The target was ribosome-binding factor A from the Parcubacteria group, possibly a single domain of the protein.

Target sequence: MHYRKEKLESLIGQLLSKEIVRTIETPDALITIINVSLDDKLETAKVYVEIFPDSRGKEVKKELKEKARALRHFLVKKINIRKVPDIVFK

Starting nanobody binder, numbered sequentially along the chain: QVQLQESGGGLVQPGGSLRLSCAASGSTIEGYSVGWYRQAPGKQREPVAISTIFMPPQYAEPVKGRFTISRDNAQNKVYLQMNSLKPEDTAVYYCWLFLRKTPESSWGQGTQVTVSS

Folding the sequences together gives this model.
Amino acid sequence: MHYRKEKLESLIGQLLSKEIVRTIETPDALITIINVSLDDKLETAKVYVEIFPDSRGKEVKKELKEKARALRHFLVKKINIRKVPDIVFK
Amino acid sequence: QVQLQESGGGLVQPGGSLRLSCAASGSTIEGYSVGWYRQAPGKQREPVAISTIFMPPQYAEPVKGRFTISRDNAQNKVYLQMNSLKPEDTAVYYCWLFLRKTPESSWGQGTQVTVSS
């Protein structure tokens, strides 16, 4: 069981970027993860997103928040660690 | 304190080109999200191009194929190459850096780009 905060942040960002493209159906909108920030206890990952176009931002962010549990489950399957952080979109 | 300073804006005819530069101080840009936003008169600031470590650069649809973001980590600079400029590209262009430690956005002062005959 190995993790460093920065390495886990990077891995979460890479995995979520790919999974969001595959599973979130938002035609005419692009979702870009700009940062992942873990708390010191590695229990919560804040996932900062930018959405193109800006006019779609609130709608798309709501969908991301509704999918957060499913996206965390995806991370549980992909990251072999004892405790995968909860995902909070910002 | 992070400071971002843009340069390279100006007046250009439709079809012309400009290259915007952004010099960063107070923080490295390496390993962080950087980008360019723009704000036309009476409109909200909108993203134009974003460079992260997670994906290839992302572009707003109206600029795809015409604009290219790049960075020079050694000089701590971000660039936006703007080709085939159109009047609708007229805006103040802002350099942007996401500060991981705070976390929060940091913004430059902006550089005016005007595309007009």
């Amino acid at each position: 069981m190995h993790y460093r905060k920065e390495k886990l942040e990077s891995l979460i960002g890479q995995l979520l970027s790919k999974e969001i493209v595959r599973t979130i159906e938002t035609p005419d909108a692009l979702i870009t993860i700009i940062n992942v920030s873990l708390d010191d206890k590695l229990e919560t990952a804040k996932v900062y997103v930018e959405i193109f176009p800006d006019s779609r931002g609130k709608e798309v962010k709501k969908e991301l928040k509704e999918k957060a549990r499913a996206l965390r489950h995806f991370l549980v399957k992909k990251i072999n660690i004892r405790k995968v952080p909860d995902i909070v979109f910002k | 304190q992070v400071q971002l300073q843009e340069s390279g804006g100006g007046l250009v005819q439709p079809g012309g080109s400009l290259r915007l530069s952004c010099a960063a101080s107070g923080s490295t840009i390496e390993g962080y999200s950087v980008g360019w936003y723009r704000q036309a008169p009476g409109k909200q600031r909108e993203p134009v191009a974003i460079s992260t470590i997670f994906m290839p650069p992302q572009y707003a649809e109206p600029v795809k194929g015409r604009f290219t973001i790049s960075r020079d980590n050694a000089q701590n600079k971000v660039y936006l190459q703007m080709n085939s400029l159109k009047p609708e590209d007229t805006a103040v262009y802002y350099c942007w850096l996401f500060l991981r430690k705070t976390p929060e956005s940091s913004w430059g002062q902006g550089t005016q780009v005007t595309v007009s005959s």

All structures and binding outcomes were computed, and no affinity measurement supports them.

The first trial introduced p.Phe98Ile into CDR3 of the starting design, which served as the initial template, and gave a far poorer predicted binder. Phe98 had rested against target Ile34, Asn35 and Tyr48, whereas the variant could not be placed reliably on the target. Isoleucine is hydrophobic too, but its β-branched shape may have fitted this surface badly.

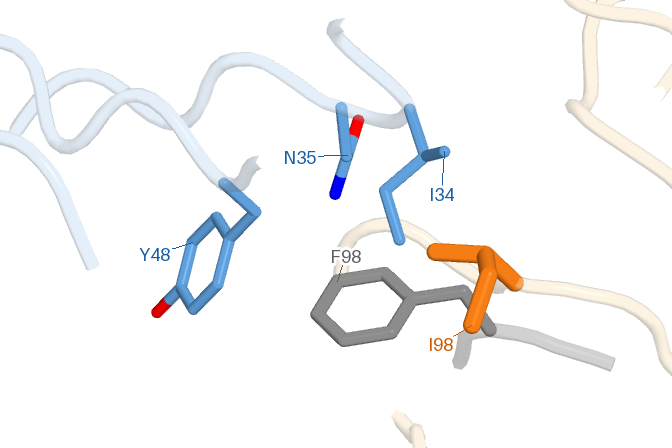
Close-up of p.Phe98Ile with target Ile34, Asn35 and Tyr48, showing the old side chain in gray, the new one in orange and target residues in blue. Here and below, any dashes link polar atoms that lie close in one sampled model; the text goes by what most predictions agree on, which may be fewer bonds.

With p.Thr52Ile in CDR2, computed binding went down. Both side chains touched target Ile34, but the binder shifted. Its Gln44 and Arg100 gained hydrogen bonds to the backbone of target Asp54 and Val36, respectively, while its Ser33 and Ile50 lost their packing against target Ile34. The larger side chain may have displaced its neighbors.

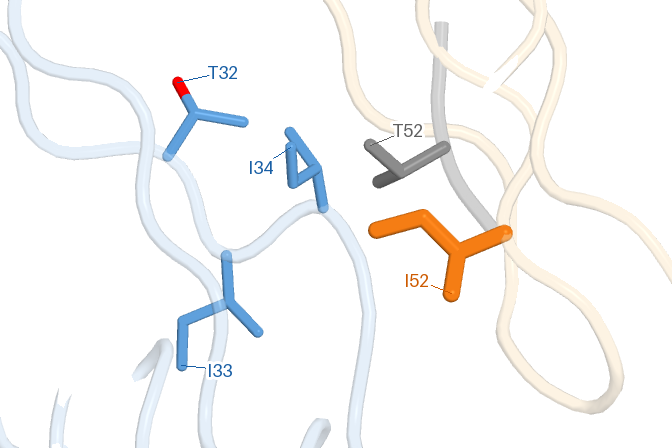
Position 52 in p.Thr52Ile, beside target Thr32, Ile33 and Ile34.

The CDR2 substitution p.Ile50Val was strongly disfavored by the calculation. Binder Ile50 had contacted target Ile34, Glu50 and Phe52, and with valine no dependable binding mode emerged. Although only one carbon was removed, the extra reach of isoleucine was probably needed to span these residues.

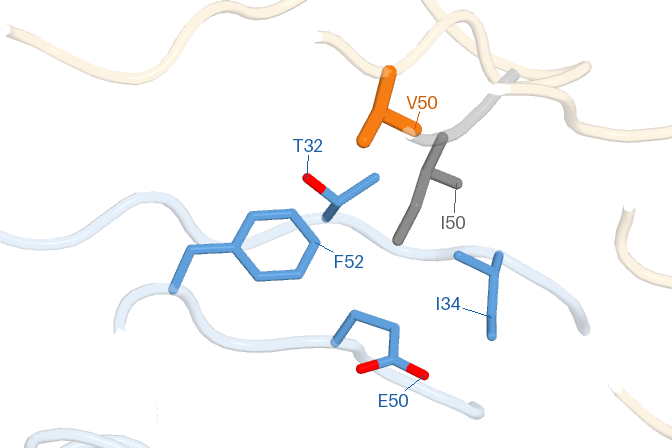
The p.Ile50Val substitution with target Thr32, Ile34, Glu50 and Phe52.

Together, p.Ser33Asp in CDR1 and p.Phe54Gln in CDR2 ranked far lower than the template. Binder Ser33 had hydrogen-bonded to the backbone of target Ile34, and Phe54 had lain against target Ser10, Gly13, Gln14, Ile33 and Asn35. The variant's position was uncertain. Either a charge beside a hydrophobic residue or the loss of the aromatic ring could have been responsible.

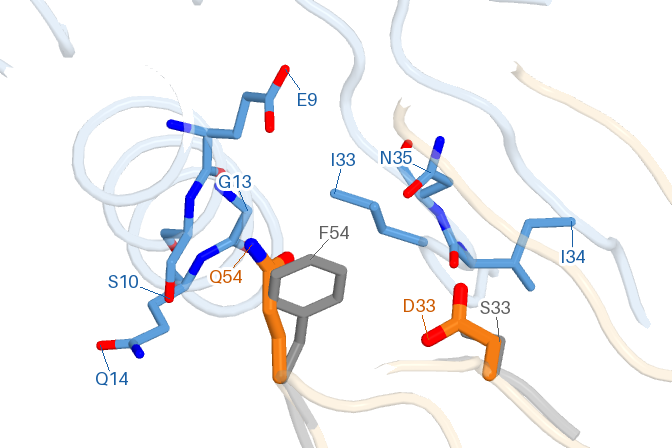
The p.Ser33Asp and p.Phe54Gln variant laid onto the template's pose, near target residues including Ser10, Gly13, Gln14 and Ile34.

The CDR3 pair p.Phe98Leu and p.Pro103Asn was predicted to stabilize the complex. Leu98 still contacted target Ile34 and Asn35, though no longer Tyr48. Asn103 preserved the proline's contact with target Tyr48 and added a hydrogen bond to target Asn35, which a proline side chain cannot form. The backbone of binder Arg100 also bonded to that asparagine, while Thr52 lost its packing against target Ile34. The added hydrogen bonds plausibly helped, but neither substitution was tested alone. Both were carried into the new template.

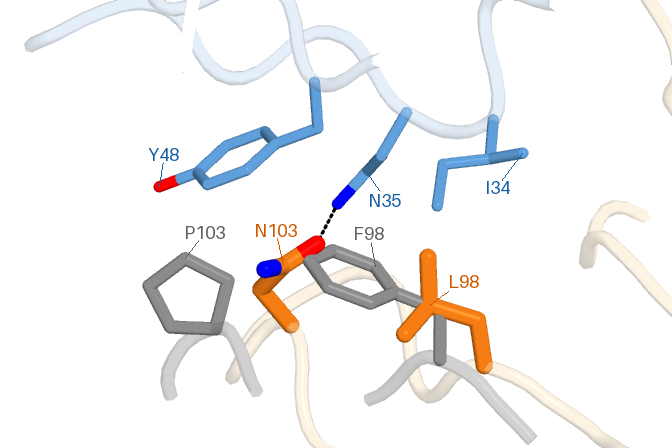
Close-up of p.Phe98Leu and p.Pro103Asn with target Ile34, Asn35 and Tyr48.

Next, p.Leu99Val in CDR3 lowered computed binding. Neither side chain touched the target consistently. Elsewhere, binder Gln58 gained a hydrogen bond to target Thr32, but framework Tyr37 lost one to target Glu50, and binder Ser33 and Ile50 each lost some packing. The effect was presumably indirect, perhaps through the shape of the loop.

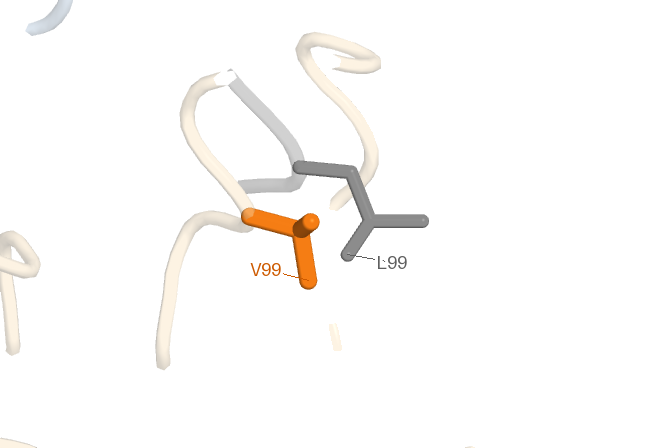
The p.Leu99Val site, with no target residue close enough to be drawn.

The p.Gln58Lys variant, altered in CDR2, was a poorer predicted binder. Lysine kept the glutamine's contact with target Thr32 and added a hydrogen bond to the backbone of target Ile31, while binder Ser33 lost its packing against target Ile34. The new bond was apparently not enough to offset that loss or the cost of confining a long, charged side chain.

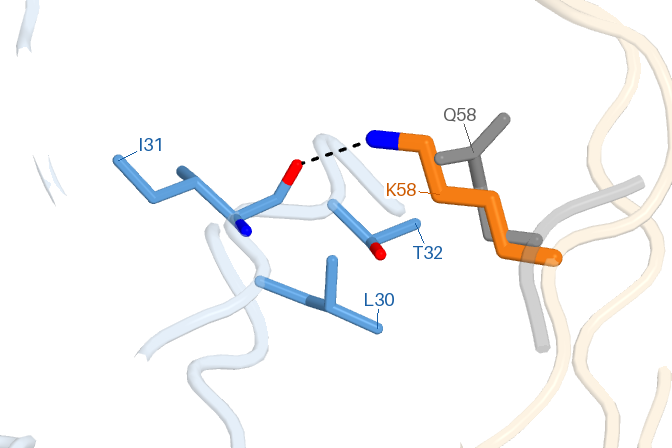
Position 58 in p.Gln58Lys, with target Leu30, Ile31 and Thr32.

In the following trial, p.Asn103Ser in CDR3 ranked lower. Like asparagine, serine hydrogen-bonded to target Asn35 and touched Tyr48, and binder Thr52 even regained its packing against target Ile34. The contacts therefore did not explain the result, although the larger amide may have fitted more closely than the hydroxyl.

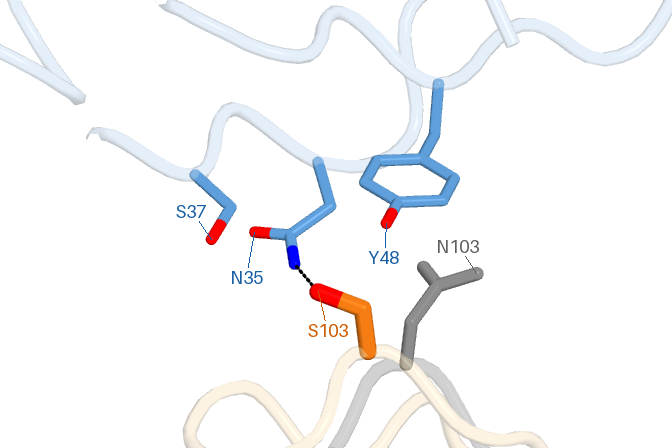
The p.Asn103Ser substitution beside target Asn35, Ser37 and Tyr48.

The substitution p.Gln58Ile was predicted to destabilize the complex. Isoleucine reached target Leu30 as well as Thr32, and framework Glu46 came against target Phe52. However, binder Ile50 lost its packing with target Glu50 and Phe52, as did binder Ser33 with target Ile34. As with lysine, a local gain came with losses elsewhere, suggesting that glutamine better suited the overall seating of the binder.

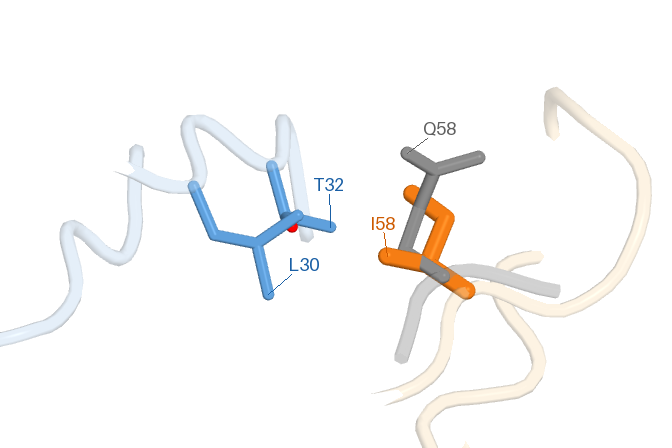
Close-up of p.Gln58Ile with target Leu30 and Thr32.

Computed binding fell sharply when p.Tyr59Trp in CDR2 was combined with p.Leu98Gln in CDR3. Tyr59 had only grazed target Leu30 and Phe52, while Leu98 had covered target Ile34 and Asn35. No credible placement was found for the variant. A polar amide would be a poor partner for target Ile34, but the bulkier tryptophan might equally have been the cause.

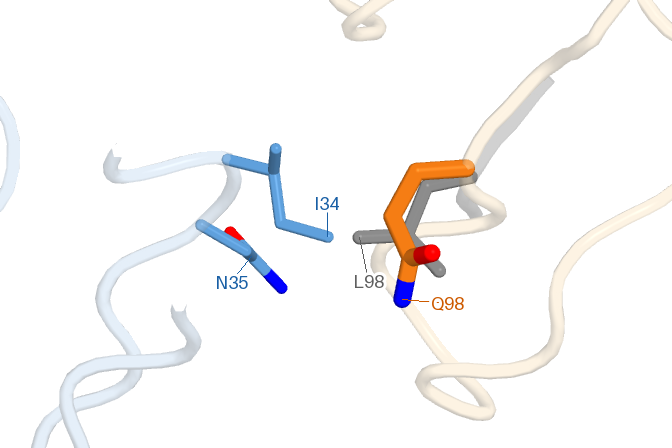
The p.Leu98Gln substitution with target Ile34 and Asn35.

The calculation strongly disfavored p.Thr52Trp in CDR2. Threonine had made only marginal contact with target Thr32, Ile33 and Ile34, and the tryptophan variant did not settle into a well-defined complex. Taken with the isoleucine result, this suggested little spare room between position 52 and the target strand.

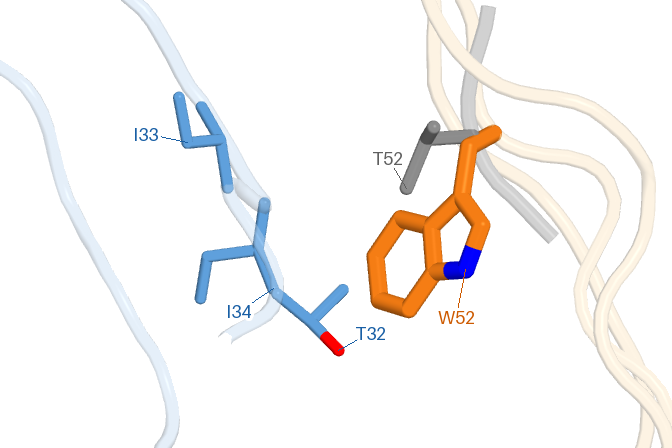
Position 52 in p.Thr52Trp, beside target Thr32, Ile33 and Ile34.

The CDR1 substitution p.Tyr32Gln yielded a much better predicted binder. Neither residue made a persistent contact with the target. Binder Arg100 gained packing and a further hydrogen bond with target Asn35, and Glu46 met target Phe52. Meanwhile, binder Ser33, Ile50 and Gln58 lost their packing against target Ile34, Phe52 and Thr32, respectively. Removing the ring may have let CDR3 settle closer to the target, but these mixed changes did not account for the size of the gain. Gln32 was retained in the template.

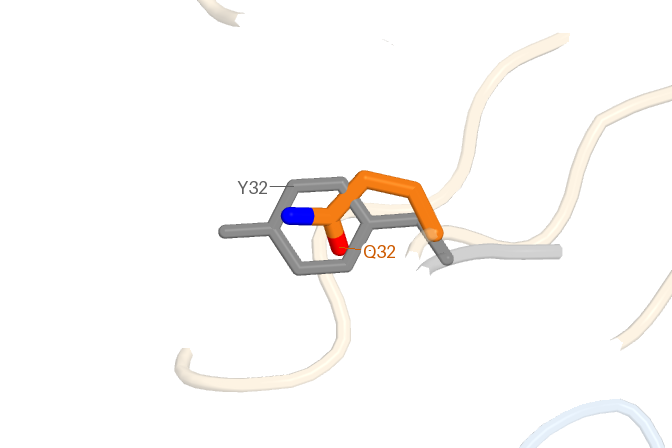
The p.Tyr32Gln site, with no target residue near enough to be shown.

With p.Phe54Ile in CDR2, the design ranked far lower. In this template, Phe54 bridged target Ser10 and Gly13 on a helix and target Ile33, Asn35 and Val36 on the adjacent strand. Isoleucine reached only Ser10, and new contacts from binder Gln44, Thr52 and Gln58 did not compensate. Glycine's lack of a side chain probably left a shallow hollow that a flat ring filled better than a branched chain.

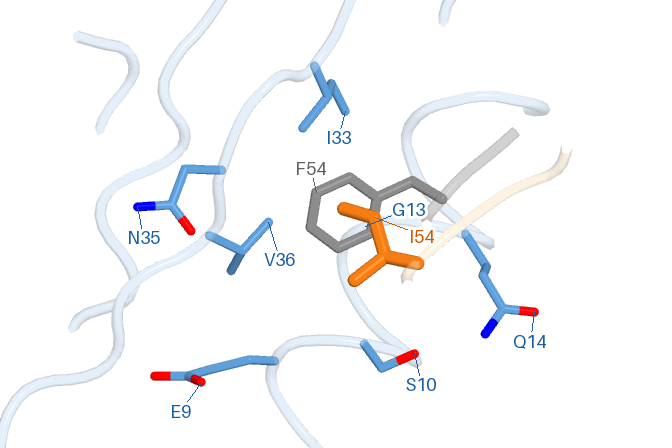
Close-up of p.Phe54Ile with target residues including Ser10, Gly13, Ile33, Asn35 and Val36.

At the same position, p.Phe54Thr was predicted to destabilize the complex greatly. Threonine touched only target Gly13 and Gln14, abandoning the strand contacts made by the ring. Like isoleucine, it seemed too small to bridge helix and strand.

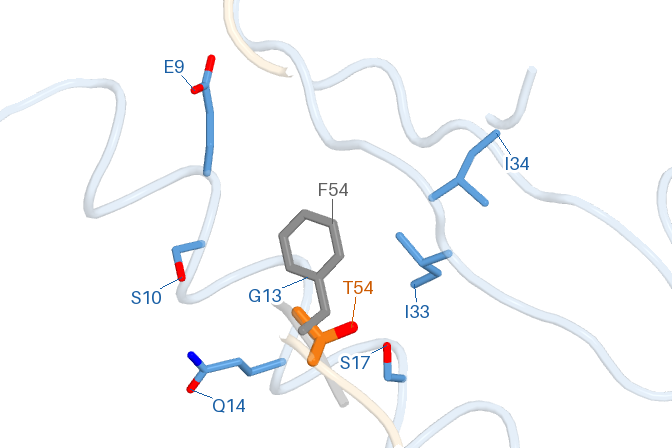
The p.Phe54Thr substitution with target residues including Ser10, Gly13, Gln14 and Ile33.

Pairing p.Phe54Asp in CDR2 with p.Trp96Ile in CDR3 produced a far poorer predicted binder. The variant lacked both the bridging ring and the tryptophan that had leaned on target Ile34, and its orientation remained unresolved. Aspartate would bring a charge into a largely uncharged hollow, near target Glu9. Because other replacements of Phe54 had been very costly on their own, the role of position 96 could not be judged.

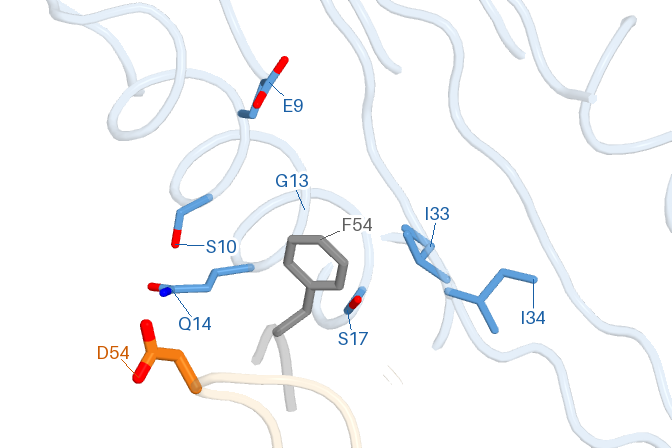
The p.Phe54Asp substitution laid onto the template's pose, near target residues including Glu9, Ser10, Gly13 and Ile33.

Computed binding went up with p.Met55Ser in CDR2. Methionine had rested on target Ser17, which the new serine merely brushed. However, the backbone of binder Ile53 gained a hydrogen bond to target Gln14, Phe54 extended its contacts to target Ile34, and Gln58 returned to target Thr32. The smaller side chain may have allowed the loop to sit closer to the target. This substitution was kept.

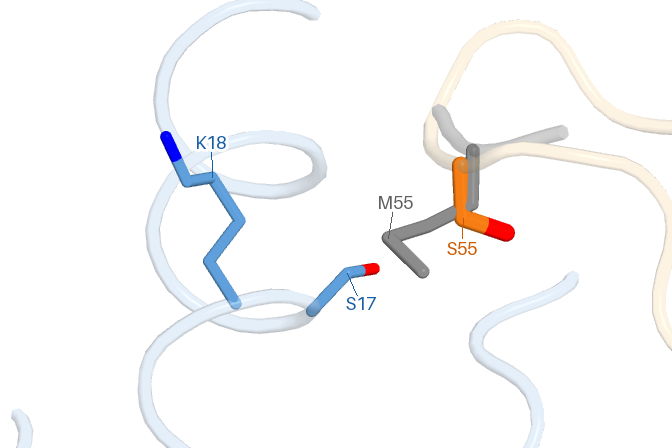
Position 55 in p.Met55Ser, beside target Ser17 and Lys18.

That variant was the best design overall, carrying p.Tyr32Gln, p.Met55Ser, p.Phe98Leu and p.Pro103Asn. It ranked far higher than the starting design, and its interface was predicted with confidence.

Final sequence: QVQLQESGGGLVQPGGSLRLSCAASGSTIEGQSVGWYRQAPGKQREPVAISTIFSPPQYAEPVKGRFTISRDNAQNKVYLQMNSLKPEDTAVYYCWLLLRKTNESSWGQGTQVTVSS

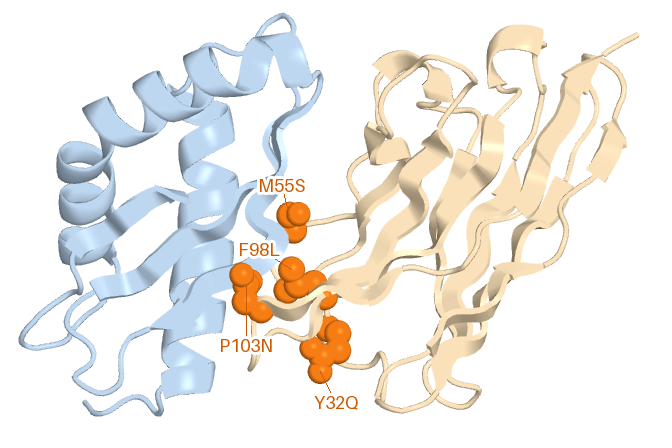
The whole final complex, with the target in pale blue, the binder in pale orange and side chains that differ from the start as orange spheres.

Overall, the predictions favored a binder that covered the target strand from Thr32 to Val36 and reached the neighboring helix. They favored an aromatic ring at binder position 54, over target Gly13, and isoleucine at position 50, against target Thr32 and Glu50. Target Ile34 was covered by the hydrophobic Trp96 and Leu98, with binder Ser33 bonded to its backbone. Target Asn35 took polar partners, namely Asn103 and Arg100, the latter also forming a salt bridge with target Glu9. Framework Tyr37, Glu46 and Pro47 completed the interface around target Glu50 and Phe52.

Within the binder, the calculations also preferred glutamine at positions 32 and 58, a small serine at 55 and leucine at 99. They disfavored added bulk at 52, shortening at 50 or 103, isoleucine at 98 and every tested replacement of Phe54. An extra local contact did not ensure better predicted binding, and residues that did not touch the target could still change it.